# Designing a minibinder for GreA

The target, transcription elongation factor GreA from Bacilli: MVEKVYPMTLEGKEKLEQELEELKTIKRKEIVERIKIARSFGDLSENSEYESAKDEQAFVEGRITTLENMIRFAEIIDNDGVDQDEVSIGKTVTFQELPDGEEEEYTIVGSAEADPFSGKISNDSPIAQALIGKQLGDQVIIATPGGDMTVKITKVEAN

The starting design, a 91-residue minibinder: SEREEEFEESKRKLLELFNEKIEELEEEAEEGDPEAAQDLRIYRQGREMIRKLKSKEAARQFMMFLLSSGLDPEDYARIAELFKPIFKLFQ

Predicted structure:
């Protein structure tokens, strides 16, 4: 059985550890108190609030388990020995679709840190997979549903 | 026309796939799955982008969304297959 590893930067792992600590020390306690209060009410209105609180409890406990697994199997990506012009996890990459497309910018992070709404894309996304290992100035072919897209890497910077 | 019918059918199938996935994710998120909550945000955004597929630029934006959102590979493959004929109609 292949163990799954979760590549991330040290900063990324620290953020996950902070979320885990908050869940275990604050949110879990808040939910227990909310359940206690819901049990103190009458039958019909208590059932709805009690069920809502139990659903949130399941969410918090599930998130805790997920975070503990990701932190346990974290693989810290160290940028020592990685060329500053090389695309890797923890870098922000700018590229331009050739011949005259607009520039686009993405920060490559581990899957646990991904937030595409803020431009943080997972290292296993199709764009990240095509760009990782390439150099500033490289022309890269990205396979898309509409055919191959050629881009030129115009900037690489560490975060 | 035949092209208009193909576009509407492909768009309808794509919306149906997204609606079904969103319903599944809503149930999972209500049960407390935090990954489902993140996926739900992604799929809801994608559904809105599909509703606005009216131009070459909109089609390109949806393509970039598919390439950057970190979708499960099985989902990506199904979505890409349905989107391919739509993308071609705008080229």

The site spans a helical stretch of the target around Gly62 and Arg63, a loop carrying Pro116 and Phe117, and a largely nonpolar surface including Phe95, Ile127, Pro145 and Met149. The binder meets it with its second, third and fourth helices. Nothing here is measured: all structures and outcomes are predictions.

Each trial makes substitutions in the best design so far and is compared with it.

## Trial 1: Glu26→Tyr, Pro34→Gly, Gln45→Arg, Phe65→Val

Q: Will these substitutions let the modelled binder engage the target more strongly?

A: Yes, more strongly, and all four carry forward. In helix 1, Tyr26 hydrogen-bonds to target Asp55, where glutamate had no steady contact. In helix 2, Pro34 lay against target Gly62 and Arg63; Gly34 instead forms a backbone hydrogen bond to target Thr66. Arg45 rests on target Phe117, as glutamine did. In helix 3, Val65 meets target Pro116 and Phe117, which phenylalanine did not steadily touch. Smaller residues may allow a closer fit, but no single substitution can be credited.

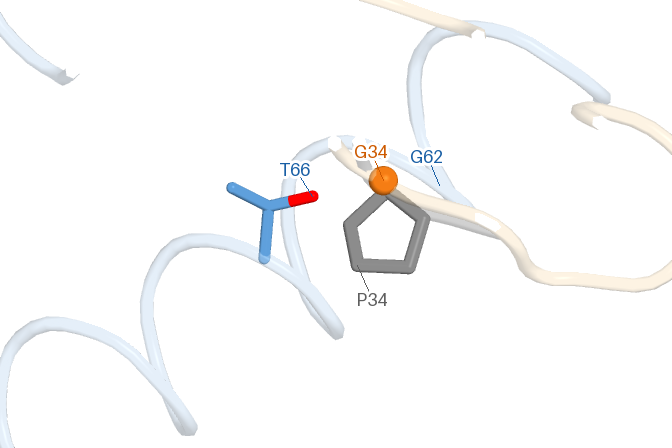
Pro34→Gly near target Gly62 and Thr66, with the old binder overlaid on the new pose (old side chain gray, new orange, target residues blue). Only one of the repeated predictions is pictured each time, with dashes for its possible hydrogen bonds; the description keeps to bonds found in a majority of the models.

## Trial 2: Gln38→Tyr, Met64→Tyr, Tyr76→Trp

Q: Is this set a predicted upgrade?

A: No, a large downgrade, and it is dropped. Tyr38 trades a hydrogen bond to the backbone of target Ser111 for packing on Ala114. Tyr64 extends methionine's contacts with target Tyr106 and Met149, adding a hydrogen bond to Glu97. In helix 4, Trp76 reaches target Pro145 as well as Pro126. However, binder Met63 and Leu67 lose contact with those prolines, so the larger rings may displace their neighbours.

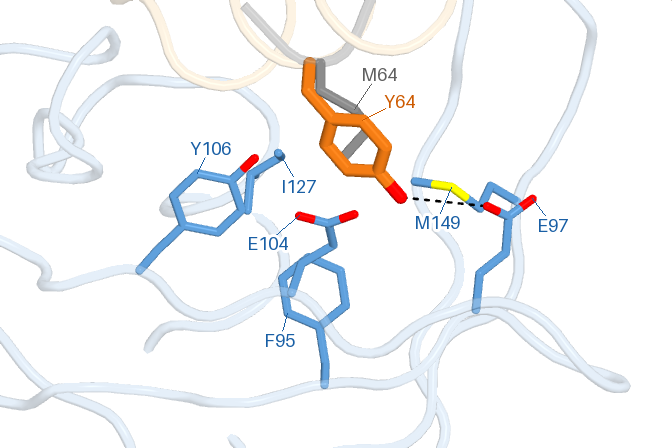
Met64→Tyr among target Phe95, Glu97, Tyr106 and Met149.

## Trial 3: Tyr26→Leu, Ala37→Ser, Ile42→Leu, Ser69→Ala

Q: Are these substitutions expected to increase affinity?

A: No; little change is expected, and none is kept. Leu26 gives up the hydrogen bond to target Asp55. Ser37 lies against target Phe59 rather than Gly62, and Leu42 sits more fully on target Phe117. Loop position 69 only grazes the target either way. Gains and losses may cancel.

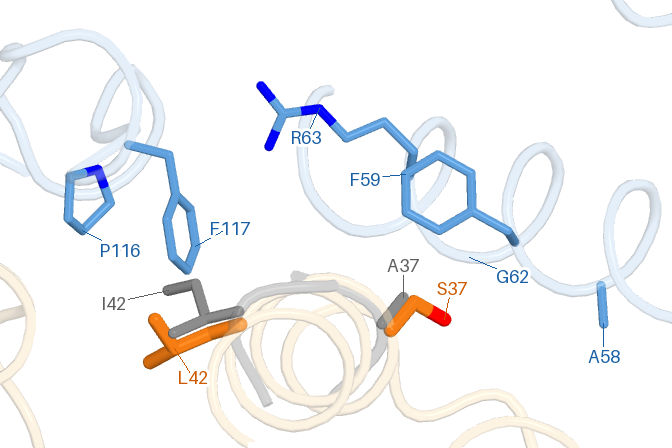
Ala37→Ser and Ile42→Leu with target Phe59, Gly62 and Phe117.

## Trial 4: Tyr26→Leu, Glu30→Met, Glu35→Asp, Leu66→Arg

Q: Estimate whether this set improves, impairs or maintains binding.

A: Likely impairs, severely, so it is discarded. The complex cannot be placed reliably, leaving new contacts unknown. Previously, Tyr26 bonded to target Asp55, Glu30 brushed target Ala58, and Glu35 bonded to target Lys4 and Thr66. Leu66 scarcely met target Pro126 and may mainly support the binder's fold, which arginine could disturb. The cause remains uncertain.

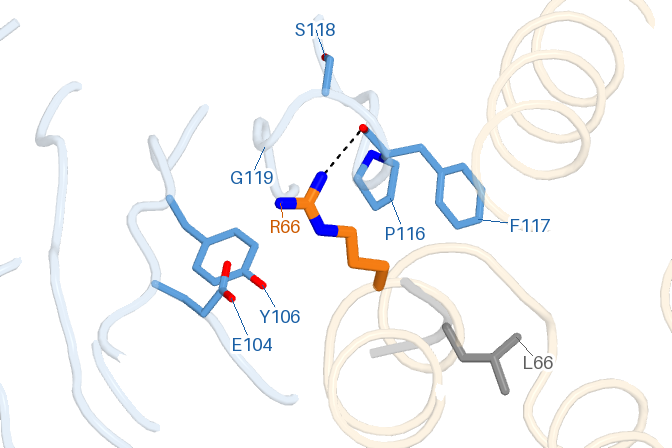
Leu66→Arg with target Tyr106, Pro116 and Phe117.

## Trial 5: Arg45→Asn, Phe87→Trp

Q: Will this pair make the predicted interaction stronger?

A: No, about as strong, and neither is retained. Asn45 still lies on target Phe117, and Trp87 in helix 4 still covers target Gly146. Both keep their partners, suggesting some tolerance at these positions.

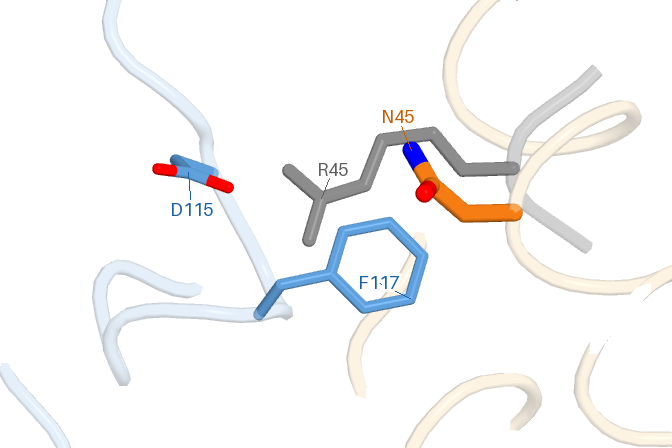
Arg45→Asn beside target Asp115 and Phe117.

## Trial 6: Glu30→Arg, Ala37→Val, Ile42→Asp

Q: Is this combination an upgrade in the model?

A: Yes, an upgrade, and it becomes the best design so far. Glu30 only brushed the target, whereas Arg30 forms a salt bridge with target Asp55. Val37 meets the ring of target Phe59, where alanine met Gly62. Asp42 rests on target Phe117, which isoleucine grazed, and binder Arg45 gains a salt bridge to target Asp115. Better charge matching plausibly contributes.

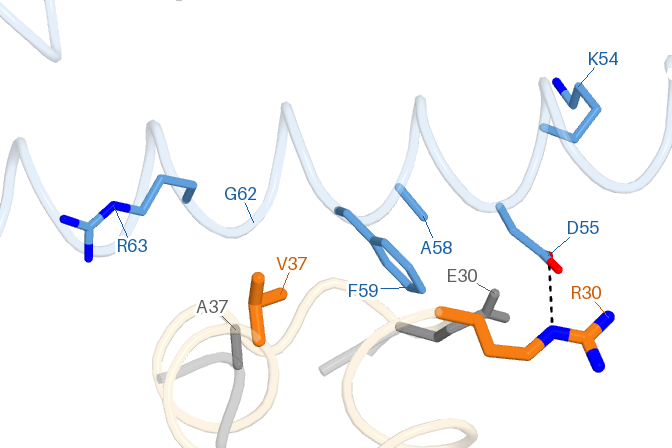
Ala37→Val and Glu30→Arg with target Asp55, Phe59 and Gly62.

## Trial 7: Gly32→Glu, Leu67→Lys, Ser69→Ala

Q: Is affinity expected to rise with these substitutions?

A: No; a large decrease is expected, and they are set aside. Loop residue Glu32 gains contact with target Ala58 and Glu61, while Ala69 remains peripheral. Leu67 nestled among target Pro126, Ile127 and Thr144, with a backbone hydrogen bond to Ile127; lysine keeps only the packing on Ile127. Binder Arg60 also loses its salt bridge to target Glu97. A charge probably suits this nonpolar spot poorly.

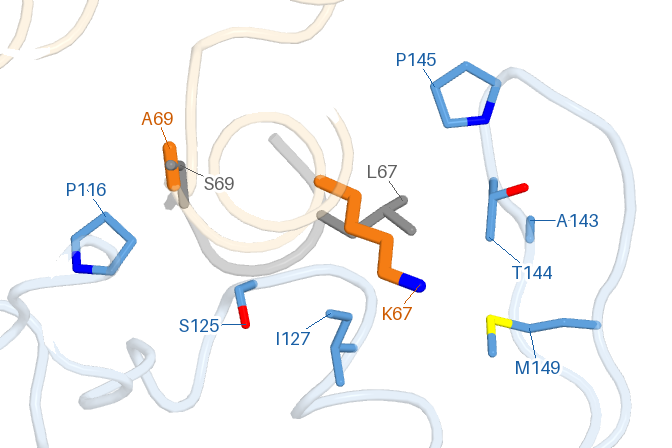
Leu67→Lys and Ser69→Ala with target Pro116, Ile127 and Thr144.

## Trial 8: Gly34→Arg, Met63→Ala, Ser68→Asp

Q: Estimate whether binding is improved, impaired or maintained.

A: Likely greatly impaired, so nothing carries forward. No dependable binding arrangement emerges. Gly34 had bonded to target Thr66, Met63 covered target Thr144 and Pro145, and Ser68 fitted against target Pro116 and Ile121. Crowding at 34, lost packing at 63 or a buried charge at 68 could each be responsible.

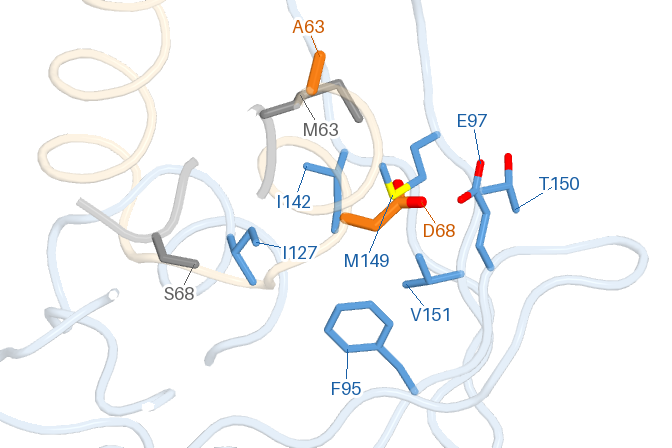
Ser68→Asp and Met63→Ala, overlaid on the earlier design's pose, with target Phe95, Ile127 and Met149.

## Trial 9: Glu35→Asp, Ser68→Glu, Tyr76→Gln, Phe87→Tyr

Q: Will the modelled binder hold the target more strongly with this set?

A: No, less strongly, and the set is dropped. Asp35 loses the salt bridge to target Lys4, Gln76 loses tyrosine's light contacts, and Tyr87 stays on target Gly146. Glu68 adds hydrogen bonds to target Ser125 and the Ile127 backbone, but binder Leu67 loses its own bond to Ile127. Glutamate may be competing with its neighbour.

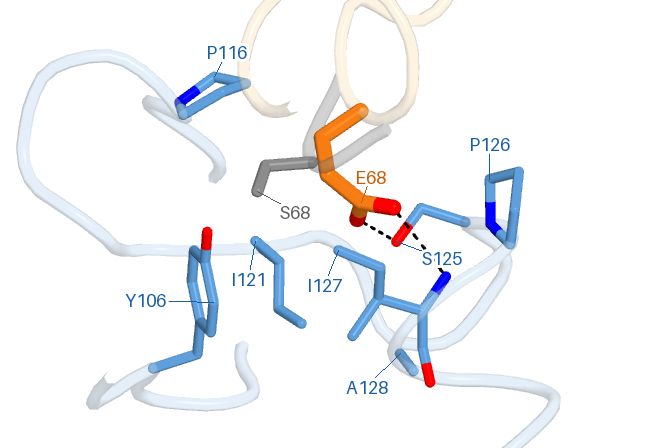
Ser68→Glu among target Pro116, Ile121, Ser125 and Ile127.

## Trial 10: Lys13→Arg, Glu48→Asp, Val65→Ile, Ser68→Gly

Q: Do these substitutions amount to a predicted upgrade?

A: No, more of a sidegrade, so they are not kept. Positions 13 and 48 have no steady target contact before or after. Ile65 touches target Pro116 as well as Phe117. Gly68 exchanges serine's packing for a backbone hydrogen bond with target Ser122. These new contacts bring no net gain here.

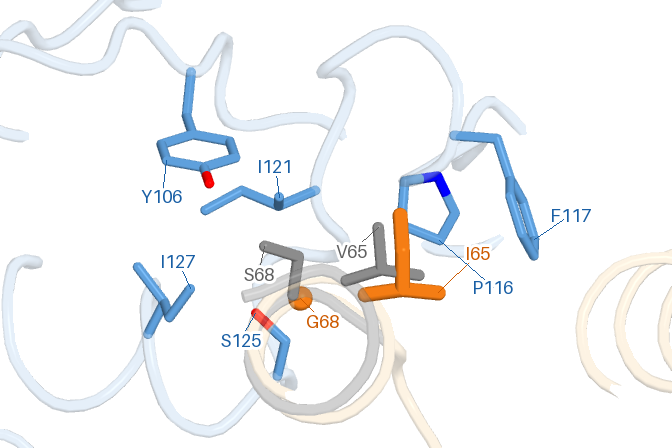
Ser68→Gly and Val65→Ile with target Pro116, Phe117 and Ile121.

## Trial 11: Met63→Val, Val65→Ile, Leu67→Trp, Ser69→Gly

Q: Is this combination expected to increase affinity?

A: No; a steep decrease is expected, and it is discarded. Val63 keeps target Pro145 but loses Thr144. Ile65 adds target Pro116, and Gly69 stays marginal. Trp67 retains leucine's contacts, reaches target Pro145 and hydrogen-bonds to the Ala143 backbone, while binder Lys84 loses Pro145. The contacts do not explain so large a drop, though the bulky ring may strain the fit.

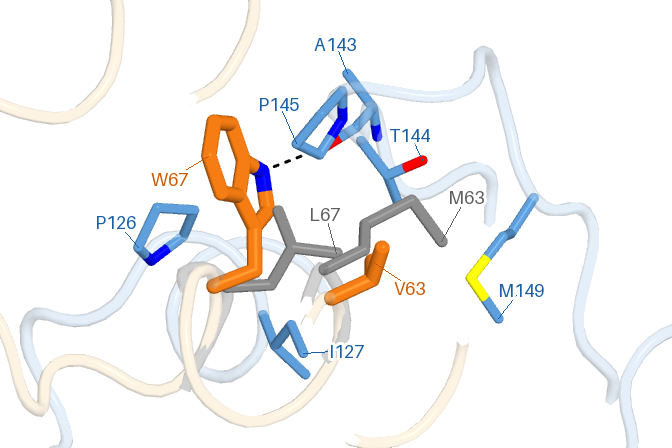
Leu67→Trp and Met63→Val with target Ile127, Ala143, Thr144 and Pro145.

## Trial 12: Arg30→His, Gln38→Ser, Asp42→Val, Met64→Tyr

Q: Estimate whether these substitutions improve, impair or maintain binding.

A: They likely impair it, and none is retained. His30 touches target Ala58 but loses the salt bridge to Asp55. Ser38, like glutamine, makes little contact. Val42 only skims target Phe117, and binder Arg41 replaces Arg45 as the partner of target Asp115. Tyr64 again bonds to target Glu97, and binder Met63 again loses target Pro145, consistent with crowding.

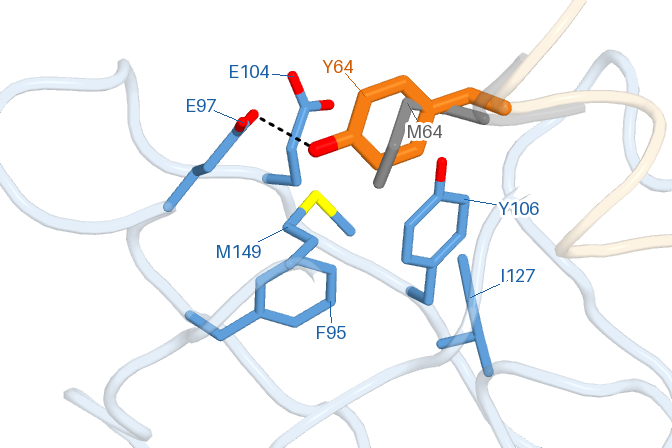
Met64→Tyr with target Phe95, Glu97, Glu104 and Tyr106.

## Trial 13: Gln38→Lys, Ser68→Gly

Q: Will this pair let the binder engage more strongly in the prediction?

A: Yes, more strongly, and both carry forward. Lys38 hydrogen-bonds to the backbone of target Ala114, which glutamine only grazed. Gly68 again replaces packing on target Pro116 and Ile121 with a backbone bond to Ser122, perhaps because the chains can approach more closely. Glycine was also part of the neutral trial 10, so lysine may matter more, but neither is tested alone.

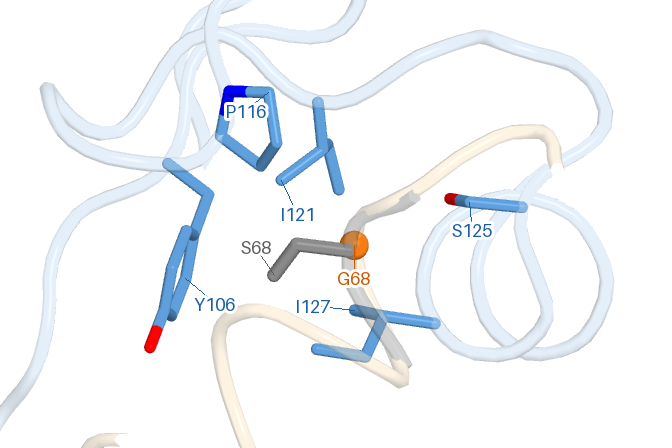
Ser68→Gly near target Pro116, Ile121 and Ser125.

## Trial 14: Tyr26→Asp, Lys38→Met, Leu40→Met

Q: Is this set a computed upgrade?

A: No, a downgrade, and it is dropped. Asp26 loses tyrosine's contacts with target Asp55 and Phe59, and binder Arg30 loses its salt bridge to Asp55. An added negative charge may be unwelcome near that acid. Met38 swaps the bond to target Ala114 for packing on Phe59 and Arg63. Position 40 has no steady target contact either way.

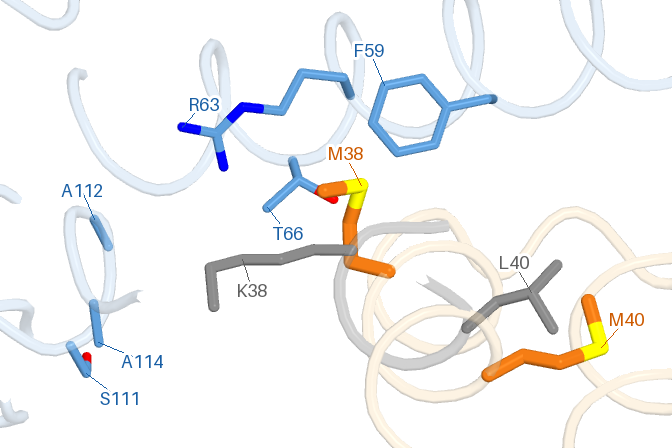
Lys38→Met and Leu40→Met with target Phe59, Arg63 and Ala114.

## Trial 15: Met49→Ser, Tyr76→Met, Phe83→His

Q: Are these substitutions expected to raise affinity?

A: No; a decrease is expected, so they are not kept. In helix 2, Ser49 hardly reaches target Phe117, which methionine covered. Met76 preserves contact with target Pro126, but His83 in helix 4 loses phenylalanine's contact with target Pro145. Reduced nonpolar packing is a plausible cause.

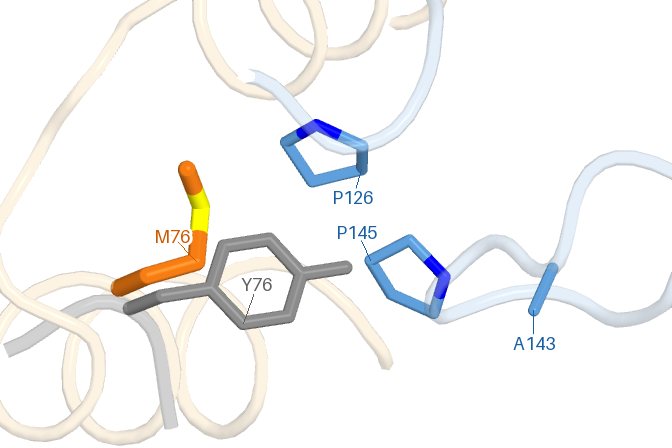
Tyr76→Met with target Pro126, Ala143 and Pro145.

## The overall best design

The best design comes from trial 13 and also carries the substitutions of trials 1 and 6. It is predicted to bind far better than the start, with a confidently modelled interface.

Its sequence: SEREEEFEESKRKLLELFNEKIEELYEEAREGDGEAVKDLRDYRRGREMIRKLKSKEAARQFMMVLLGSGLDPEDYARIAELFKPIFKLFQ

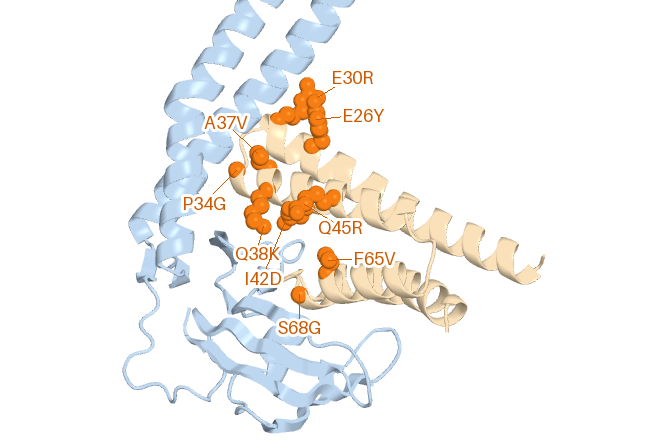
The whole final complex, with the target pale blue, the binder pale orange and side chains that differ from the start as orange spheres.

## What this target wants

Because substitutions come in groups, these preferences are inferences. The predictions favor medium-sized nonpolar side chains on binder helix 3: Met63 on target Pro145, Met64 on target Phe95, Tyr106 and Met149, and Leu67 against target Ile127. Binder Val65 and Met49 cover target Phe117, and Phe83 adds to the packing on target Pro145.

Around this packing, they favor matched polar partners: binder Tyr26 and Arg30 for target Asp55, Lys38 for the target Ala114 backbone, Arg45 for target Asp115, and Arg60 for target Glu97 and Glu104. Glycine suits binder positions 34 and 68, where the backbone does the bonding.

The predictions disfavor sets that put large rings at binder positions 64 or 67, lysine at 67, acids at 26 or 68, or shorter side chains at 49 or 63. Extra contacts alone are a poor guide, especially when neighbouring residues lose theirs.